# Mutating an antibody Fv against a DUF6455 domain-containing protein

The target is a DUF6455 domain-containing protein from Rhodobacterales.

Target sequence: MPGDRAQDACEEWDMPGTKTLKEHDALMTRMARLVGTDLEEAELRGDLSPEMRHDMLSRCVGCSAPQDCAHFLDTTNIAESTPDYCRNGMVLMALRDI

Starting Fv, numbered sequentially along its heavy (H:) and light (L:) chains: VH: QVQLVQSGAEVKKPGESVKVSCKASGYTFTRDWMHWVRQAPGQGLEWMGWIDPGEDFTQYNEKFKGRVTITADKSTSTAYMELSSLRSEDTAVYYCAREEGILDYWGQGTTVTVSS VL: DIQMTQSPSSLSASVGDRVTITCKASQNILNLLAWYQQKPGKAPKLLISSASTLQSGVPSRFSGSGSGTDFTLTISSLQPEDFATYFCQQIILYPLTFGQGTKVEIK

Predicted complex (target, then binder):
């Protein structure tokens, strides 16, 4: 978790602290379930390390299209793949397909 | 058609800073991340960081944190990389590269020479 | 950091030869590996994503395989335009890292 929790010195974010981390973690978890990737199982198998999960969350926080993501998740029950804007798409598909 | 056009070659002295530009066209600049990667003469490729121009959010390689600043200007669809406190080992070709899931389009490169 | 090690560092081959380049990751990267071609004075060009997915416009003589830690790029019949340096890259963890490269030279 280096670089974002203790990054208050540079103020790289528009908002203080980690308020968006919970929101993006929820979006990431919903996207995984929607495309059939079980993140908990991946963790138990050792295919999803804490470092990988941290970097996935960082990609989600840096996402260009969080509103499109939320809308997609609210209107879609199942998908064969992630939307093109999802920067975790390759990782989610890789975790699902092993 | 995606195109990334970088600013021209730079010659710098140790201790100075350099700012390289990368003008993007052929896609929606704010929808895709822009990476910076460098290559010292005869060496491999080294990732420096990325920016999301849409949210103005950045991630840096820890090796360069404190010396590198990556920015974007949405009005001109241009990304910038500034490297400060230059040393001779910073002599390299600096590339911008667009990520749409993977680094699929690269700029032509900008040669930065730091004279010792 | 994930280290990417390519073998061989260089090779000499003739037009028409089958060329195989390997890339080894220091830890499991699933299939999250890309291959690039770079000619002198030019930017890298993406050839393969997700270990085996050929990019649009890349000739079918290029193929990739592998998962986990061991990956292979194969050129089935080397052409004159294929003399270049090839790099692998992992895309699973920051910092993103590249292999040191494999130079393919004319024999």
């Amino acid at each position: 978790m280096p670089g974002d929790r203790a990054q208050d010195a540079c103020e790289e974010w528009d908002m203080p602290g980690t308020k968006t981390l919970k929101e993006h973690d929820a979006l990431m978890t919903r996207m995984a379930r929607l495309v059939g990737t079980d993140l908990e199982e991946a963790e138990l198998r050792g295919d999803l390390s804490p470092e990988m999960r941290h970097d996935m969350l960082s990609r989600c926080v840096g996402c260009s299209a969080p509103q499109d993501c939320a809308h997609f998740l609210d209107t879609t029950n199942i998908a064969e793949s992630t939307p093109d804007y999802c920067r975790n798409g390759m990782v989610l598909m890789a975790l699902r397909d092993i | 058609q995606v195109q990334l056009v970088q600013s021209g070659a730079e010659v710098k002295k140790p201790g100075e800073s350099v700012k390289v530009s990368c003008k993007a066209s052929g896609y929606t600049f704010t929808r895709d991340w822009m990476h910076w990667v460098r290559q010292a003469p005869g060496q491999g490729l080294e990732w420096m960081g990325w920016i999301d121009p849409g949210e103005d959010f950045t991630q840096y390689n820890e090796k360069f944190k404190g010396r590198v600043t990556i920015t974007a200007d949405k009005s001109t669809s241009t990304a910038y990389m500034e490297l400060s406190s230059l040393r001779s080992e910073d002599t390299a070709v600096y590339y911008c590269a667009r990520e749409e899931g993977i680094l699929d389009y690269w700029g032509q490169g900008t040669t930065v020479t730091v004279s010792s | 950091d994930i280290q990417m090690t390519q073998s061989p560092s260089s090779l000499s081959a003739s037009v028409g030869d089958r060329v195989t380049i390997t890339c080894k990751a220091s830890q499991n990267i699933l299939n999250l590996l890309a291959w690039y071609q770079q000619k002198p004075g030019k930017a890298p060009k993406l050839l393969i994503s997700s270990a085996s997915t050929l990019q649009s416009g890349v000739p079918s003589r290029f193929s990739g395989s592998g998962s986990g830690t061991d990956f292979t790029l194969t050129i089935s019949s080397l052409q004159p335009e294929d003399f270049a340096t090839y790099f692998c890259q992992q895309i699973i963890l920051y910092p993103l890292t590249f292999g040191q490269g494999t130079k393919v030279e004319i024999k």

All structures and binding changes here are computed predictions, unconfirmed by measurement.

## H:Asp32Tyr/H:Trp33Asn/H:Thr58Lys

In CDR-H1, H:Asp32 forms a salt bridge with target Arg87 (unprefixed residues are the target's). H:Trp33 packs against Arg59, Gly62 and Arg87 and hydrogen-bonds to the Gly62 backbone. H:Thr58 makes no lasting contact.

For predicted binding, the combination is detrimental, so the starting design remains the parent. H:Tyr32 only grazes Arg87, and H:Asn33 hydrogen-bonds to it but leaves Arg59 and Gly62. Losing the charge pair, the ring or both may be responsible.

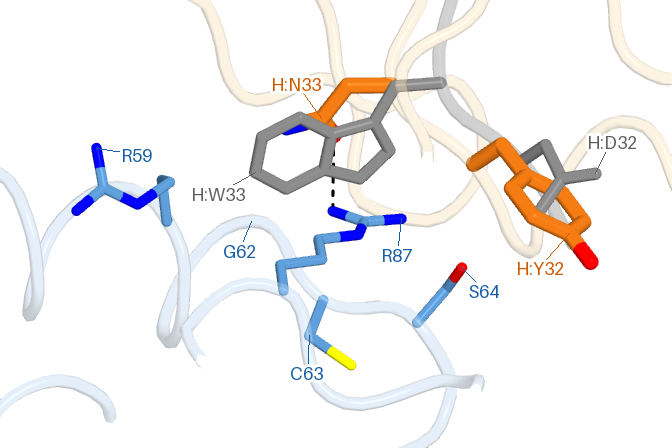
H:Trp33Asn and H:Asp32Tyr near Arg59, Gly62 and Arg87, with old side chains gray, new ones orange and target residues blue. These views use one predicted model apiece and draw its polar contacts as dashes; the text counts only contacts that most of the models share.

## H:Asp32Ile/H:Gly101Leu/L:Leu30Ile

H:Asp32 pairs with Arg87, H:Gly101 in CDR-H3 brushes Arg87 and Met90, and L:Leu30 in CDR-L1 rests on helical Ala94 and Leu95.

In a word, the prediction is worse. H:Leu101 packs on Met90 and L:Ile30 adds Ile98, but H:Ile32 cannot form the salt bridge, which plausibly outweighs these gains.

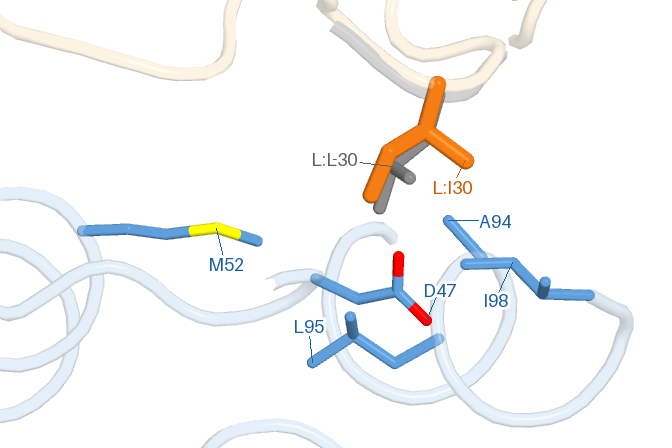
L:Leu30Ile beside Ala94, Leu95 and Ile98.

## H:Asp52His/H:Phe57Asn/H:Glu99Ala

In CDR-H2, H:Asp52 touches Gly62 and hydrogen-bonds to Ser64, while H:Phe57 covers Val61 and Gly62. H:Glu99 in CDR-H3 skims Arg87.

The computed effect on binding is strongly unfavorable. No reliable bound structure emerges, so any explanation is tentative: histidine may crowd the target backbone, and asparagine offers little hydrophobic surface.

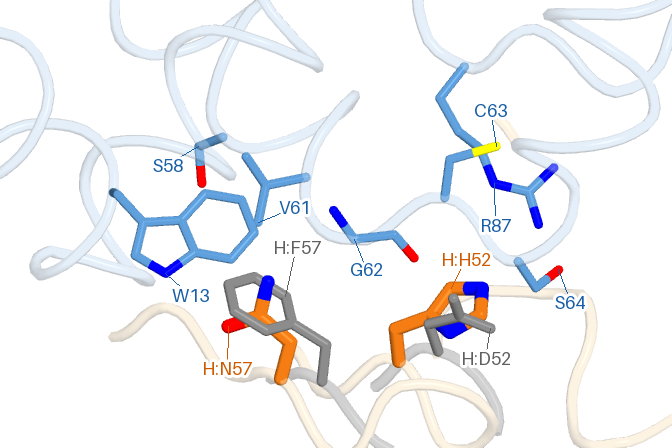
H:Phe57Asn and H:Asp52His near Val61, Gly62 and Ser64.

## H:Glu99Gln/L:Asn31Tyr/L:Leu32Thr

H:Glu99 and L:Asn31 lightly touch Arg87 and Ala94, respectively. L:Leu32 lies across Met90, Val91 and Ala94.

These mutations are expected to render the binder less sticky. H:Gln99 hydrogen-bonds to Arg87 and L:Tyr31 to Met93, Ala94 and Asp97, while L:Thr32 loses Ala94. The new bonds may not repay thinner hydrophobic packing and the loss of a negative charge near Arg87.

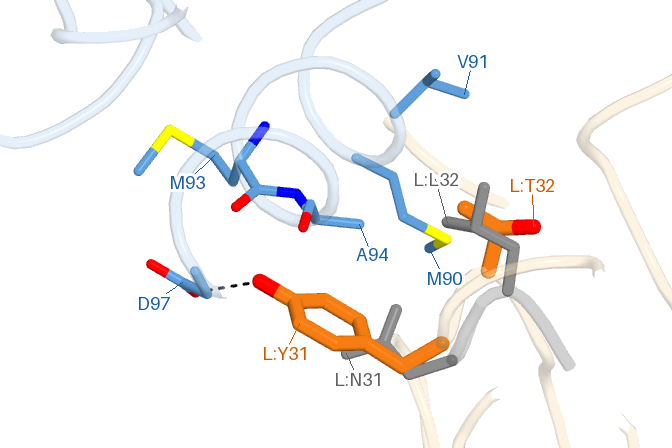
L:Leu32Thr and L:Asn31Tyr beside Met90, Val91, Ala94 and Asp97.

## L:Ser50Asn/L:Ile92Tyr/L:Tyr94Ser

L:Ser50 in CDR-L2 grazes Met90. In CDR-L3, L:Ile92 contacts Met52, and L:Tyr94 packs on Asp55 and Arg59, its backbone hydrogen-bonding to Asp55.

The computed verdict is severely detrimental. The complex cannot be modelled with confidence; removing one ring and inserting another may spoil the fit of CDR-L3 against this helix.

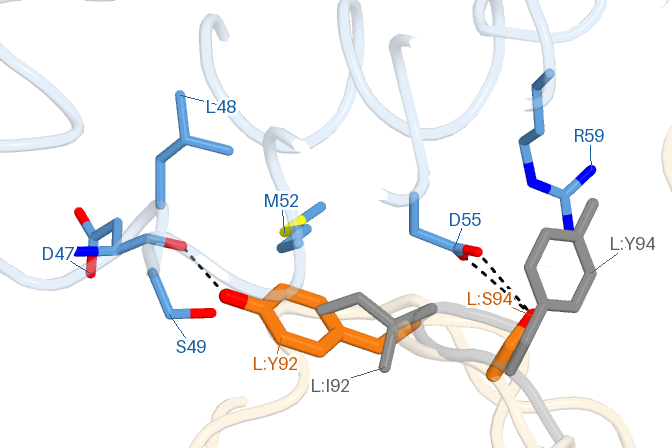
L:Ile92Tyr and L:Tyr94Ser near Met52, Asp55 and Arg59.

## H:Trp33Asp

This mutant changes only the tryptophan spanning Arg59, Gly62 and Arg87.

Carrying it, the binder is greatly impaired in predicted binding. H:Asp33 and H:Asp52 both form salt bridges with Arg87, but H:Asp32 loses its own, and position 33 no longer reaches Arg59 or Gly62. Extra charge pairing appears a poor substitute for a broad ring.

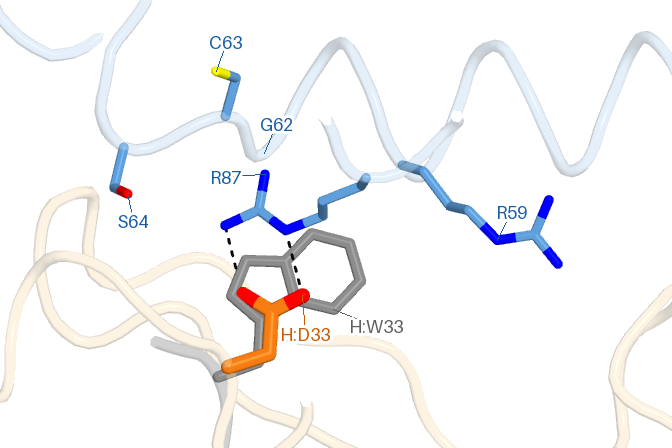
H:Trp33Asp among Arg59, Gly62 and Arg87.

## H:Asp56Phe/L:Leu93Ile/L:Tyr94Ile

H:Asp56 has no stable contact, L:Leu93 packs on Glu51 and Met52, and L:Tyr94 lies against Asp55 and Arg59.

As far as predicted binding goes, this set is highly detrimental, yielding no trustworthy complex. Both mutants lacking L:Tyr94 fare badly, suggesting that its ring matters, though neither isolates it.

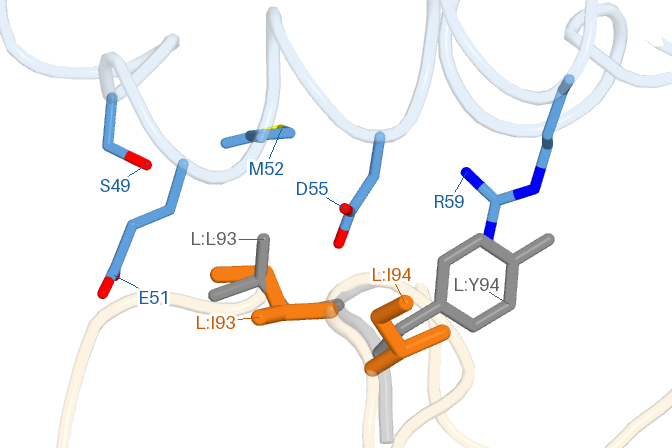
L:Leu93Ile and L:Tyr94Ile near Glu51, Met52, Asp55 and Arg59.

## H:Trp33Phe

Phenylalanine replaces the indole that packs on Arg59, Gly62 and Arg87 and hydrogen-bonds to Gly62.

The prediction, in a word, is better, and this mutant becomes the parent. H:Phe33 loses the hydrogen bond but keeps all three packing partners. H:Trp50 gains Arg59, H:Gln59 hydrogen-bonds to Ser58, and L:Leu30 reaches Ile98. The smaller ring probably preserves a flat face while letting its neighbors settle closer.

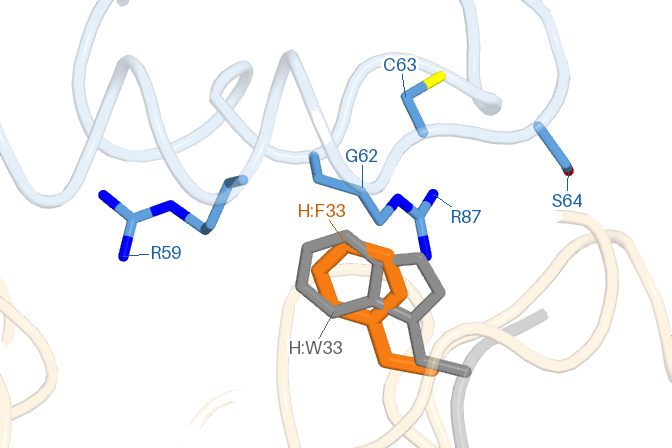
H:Trp33Phe among Arg59, Gly62 and Arg87.

## H:Glu55Val/H:Glu99Asp/H:Ile102Val

In the new parent, H:Glu55 of CDR-H2 touches Ser64. In CDR-H3, the H:Glu99 backbone hydrogen-bonds to Arg87, and H:Ile102 contacts Met90.

The modelled effect on binding is favorable, and all three mutations are carried forward. H:Val55 packs along Gly62, Cys63 and Ser64, H:Asp99 only brushes Arg87, and H:Val102 retains Met90, while L:Tyr94 stops packing on Arg59. Valine may fit the target loop more snugly, but the contributions cannot be separated.

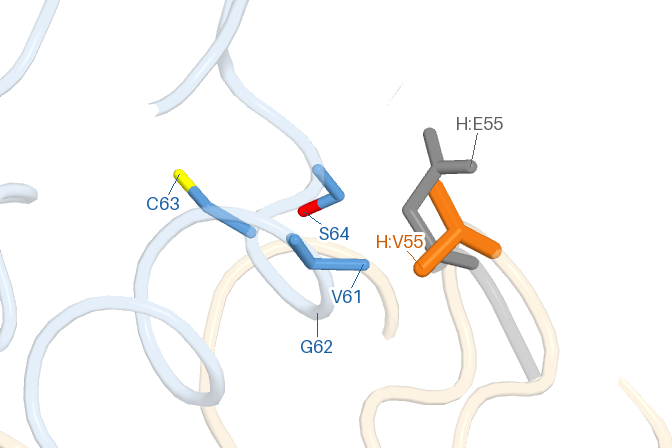
H:Glu55Val beside Gly62, Cys63 and Ser64.

## H:Phe57Ile

H:Phe57 covers helical Val61 and Gly62.

Isoleucine is predicted to make the binder less sticky, and the parent stands. H:Ile57 keeps Gly62 but loses Val61, suggesting that this position needs the ring's reach as well as its hydrophobicity.

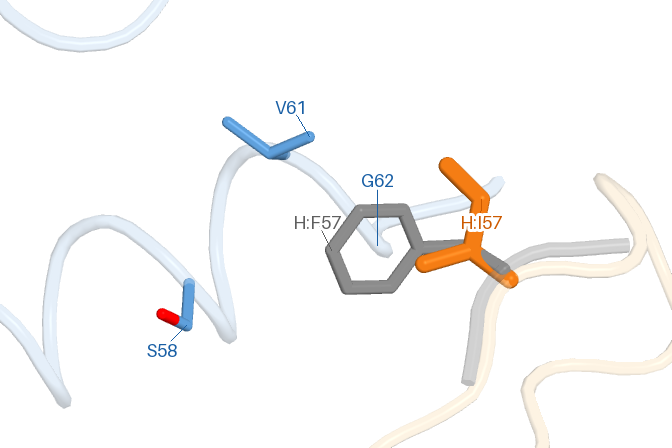
H:Phe57Ile near Ser58, Val61 and Gly62.

## H:Val55Ser

H:Val55 lies along Gly62, Cys63 and Ser64, where the helix gives way to a loop.

The computed verdict is inconsequential, so valine stays. H:Ser55 merely skims Gly62, and H:Asp52 loses its hydrogen bond to the Ser64 backbone. Valine's packing therefore seems dispensable; the earlier gain may reflect removing glutamate or the accompanying CDR-H3 mutations.

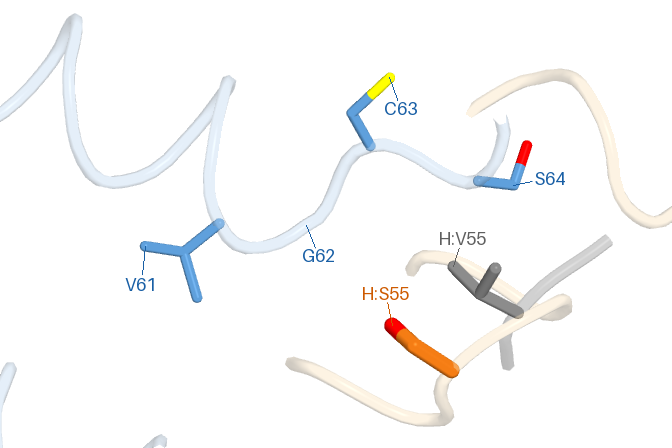
H:Val55Ser beside Gly62, Cys63 and Ser64.

## L:Leu30Ile

L:Leu30, which contacts Ala94, Leu95 and Ile98, is now mutated alone.

With isoleucine, the binder is essentially unchanged in predicted binding, and leucine stays. Both isomers reach the same residues. This suggests that the earlier triple mutant containing L:Leu30Ile suffered from its heavy-chain mutations.

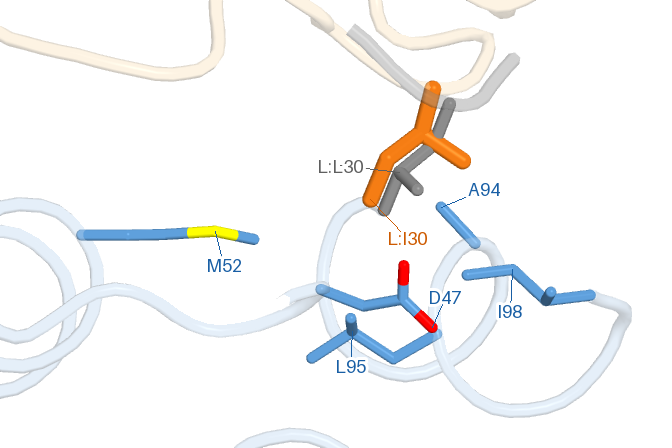
L:Leu30Ile against Ala94, Leu95 and Ile98.

## H:Asp52Ser

In the parent, H:Asp52 packs on Gly62 and hydrogen-bonds to the Ser64 backbone.

For predicted binding, serine is beneficial, giving a new parent. H:Ser52 hydrogen-bonds to the Gly62 backbone instead, and H:Phe57 shifts from Gly62 to Ser58. A small hydroxyl can donate to a backbone carbonyl and probably costs less to bury than a carboxylate.

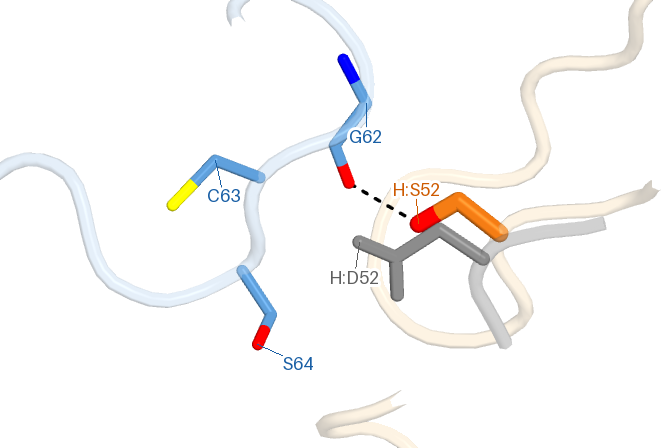
H:Asp52Ser beside Gly62, Cys63 and Ser64.

## H:Arg31Glu

H:Arg31 in CDR-H1 pairs with Asp68 in the starting design but now only brushes Ser64, Ala65, Tyr85 and Arg87.

In a word, the prediction is neutral, and arginine is retained. H:Glu31 grazes Ser64, and the H:Thr30 backbone loses its hydrogen bond to that residue. Tolerance of charge reversal suggests a peripheral position.

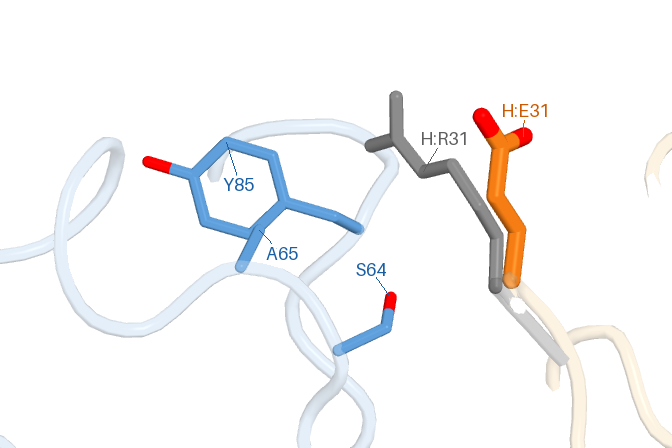
H:Arg31Glu near Ser64, Ala65 and Tyr85.

## H:Phe33Ile/H:Glu100Trp/L:Leu93Phe

H:Phe33 spans Arg59, Gly62 and Arg87, H:Glu100 skims Arg87, and L:Leu93 contacts Glu51 and Met52.

The predicted effect on binding is unfavorable. L:Phe93 keeps both partners, H:Trp100 finds no lasting one, and H:Ile33 retains only Arg87. Although H:Asp99 gains a salt bridge to Arg87, H:Trp50 leaves Ser58 and Arg59, and H:Phe57 leaves Ser58. Losing the ring at 33 is a likely, though unisolated, cause.

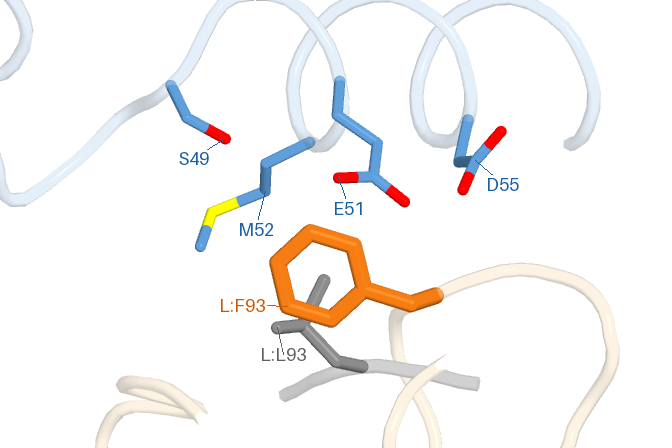
L:Leu93Phe near Glu51 and Met52.

## L:Leu30Tyr

L:Leu30 rests on the hydrophobic patch of Ala94, Leu95 and Ile98.

Tyrosine is expected to leave the binder about as sticky as the parent, which is kept. L:Tyr30 gives up Ala94 but hydrogen-bonds to the side chain and backbone of Asp47, apparently an even trade.

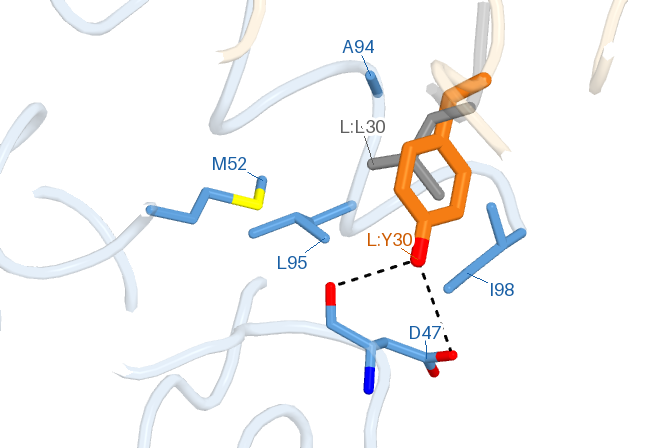
L:Leu30Tyr near Asp47, Ala94, Leu95 and Ile98.

## The resulting design

The best design carries H:Trp33Phe/H:Asp52Ser/H:Glu55Val/H:Glu99Asp/H:Ile102Val. It is predicted to bind far better than the starting Fv, with a confidently modelled interface.

Final sequence: VH: QVQLVQSGAEVKKPGESVKVSCKASGYTFTRDFMHWVRQAPGQGLEWMGWISPGVDFTQYNEKFKGRVTITADKSTSTAYMELSSLRSEDTAVYYCARDEGVLDYWGQGTTVTVSS VL: DIQMTQSPSSLSASVGDRVTITCKASQNILNLLAWYQQKPGKAPKLLISSASTLQSGVPSRFSGSGSGTDFTLTISSLQPEDFATYFCQQIILYPLTFGQGTKVEIK

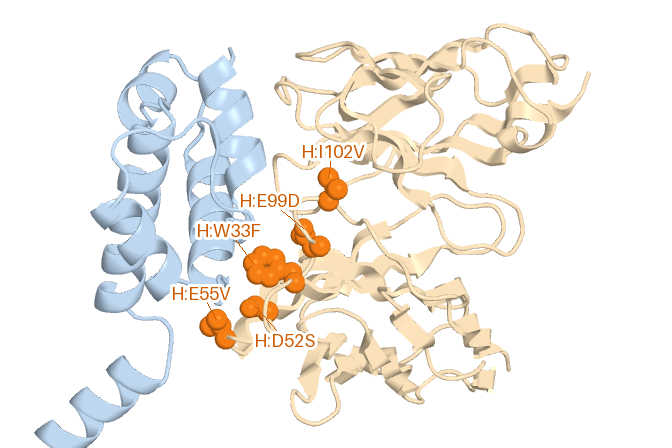
The final complex, with the target pale blue, the binder pale orange and mutated side chains as orange spheres.

## What this target wants from a binder

Around Ser58 to Gly62, the predictions favor aromatic faces: H:Phe33, which also reaches Arg87, together with H:Trp50 and H:Phe57. They favor a small hydrogen-bond donor, H:Ser52, against the Gly62 backbone, and probably an acidic H:Asp32 opposite Arg87.

The favored design also covers Met90 and Val91 with aliphatic side chains from H:Val102, L:Leu32 and L:Ile91, and Met52 with L:Ile92 and L:Leu93. L:Tyr94, facing Asp55 and Arg59, seems worth preserving, although it is never mutated alone. L:Leu30, H:Arg31 and H:Val55 tolerate the single replacements tried.

The predictions argue against nonaromatic residues at heavy-chain positions 33 and 57, and against sacrificing broad packing for extra hydrogen bonds or salt bridges.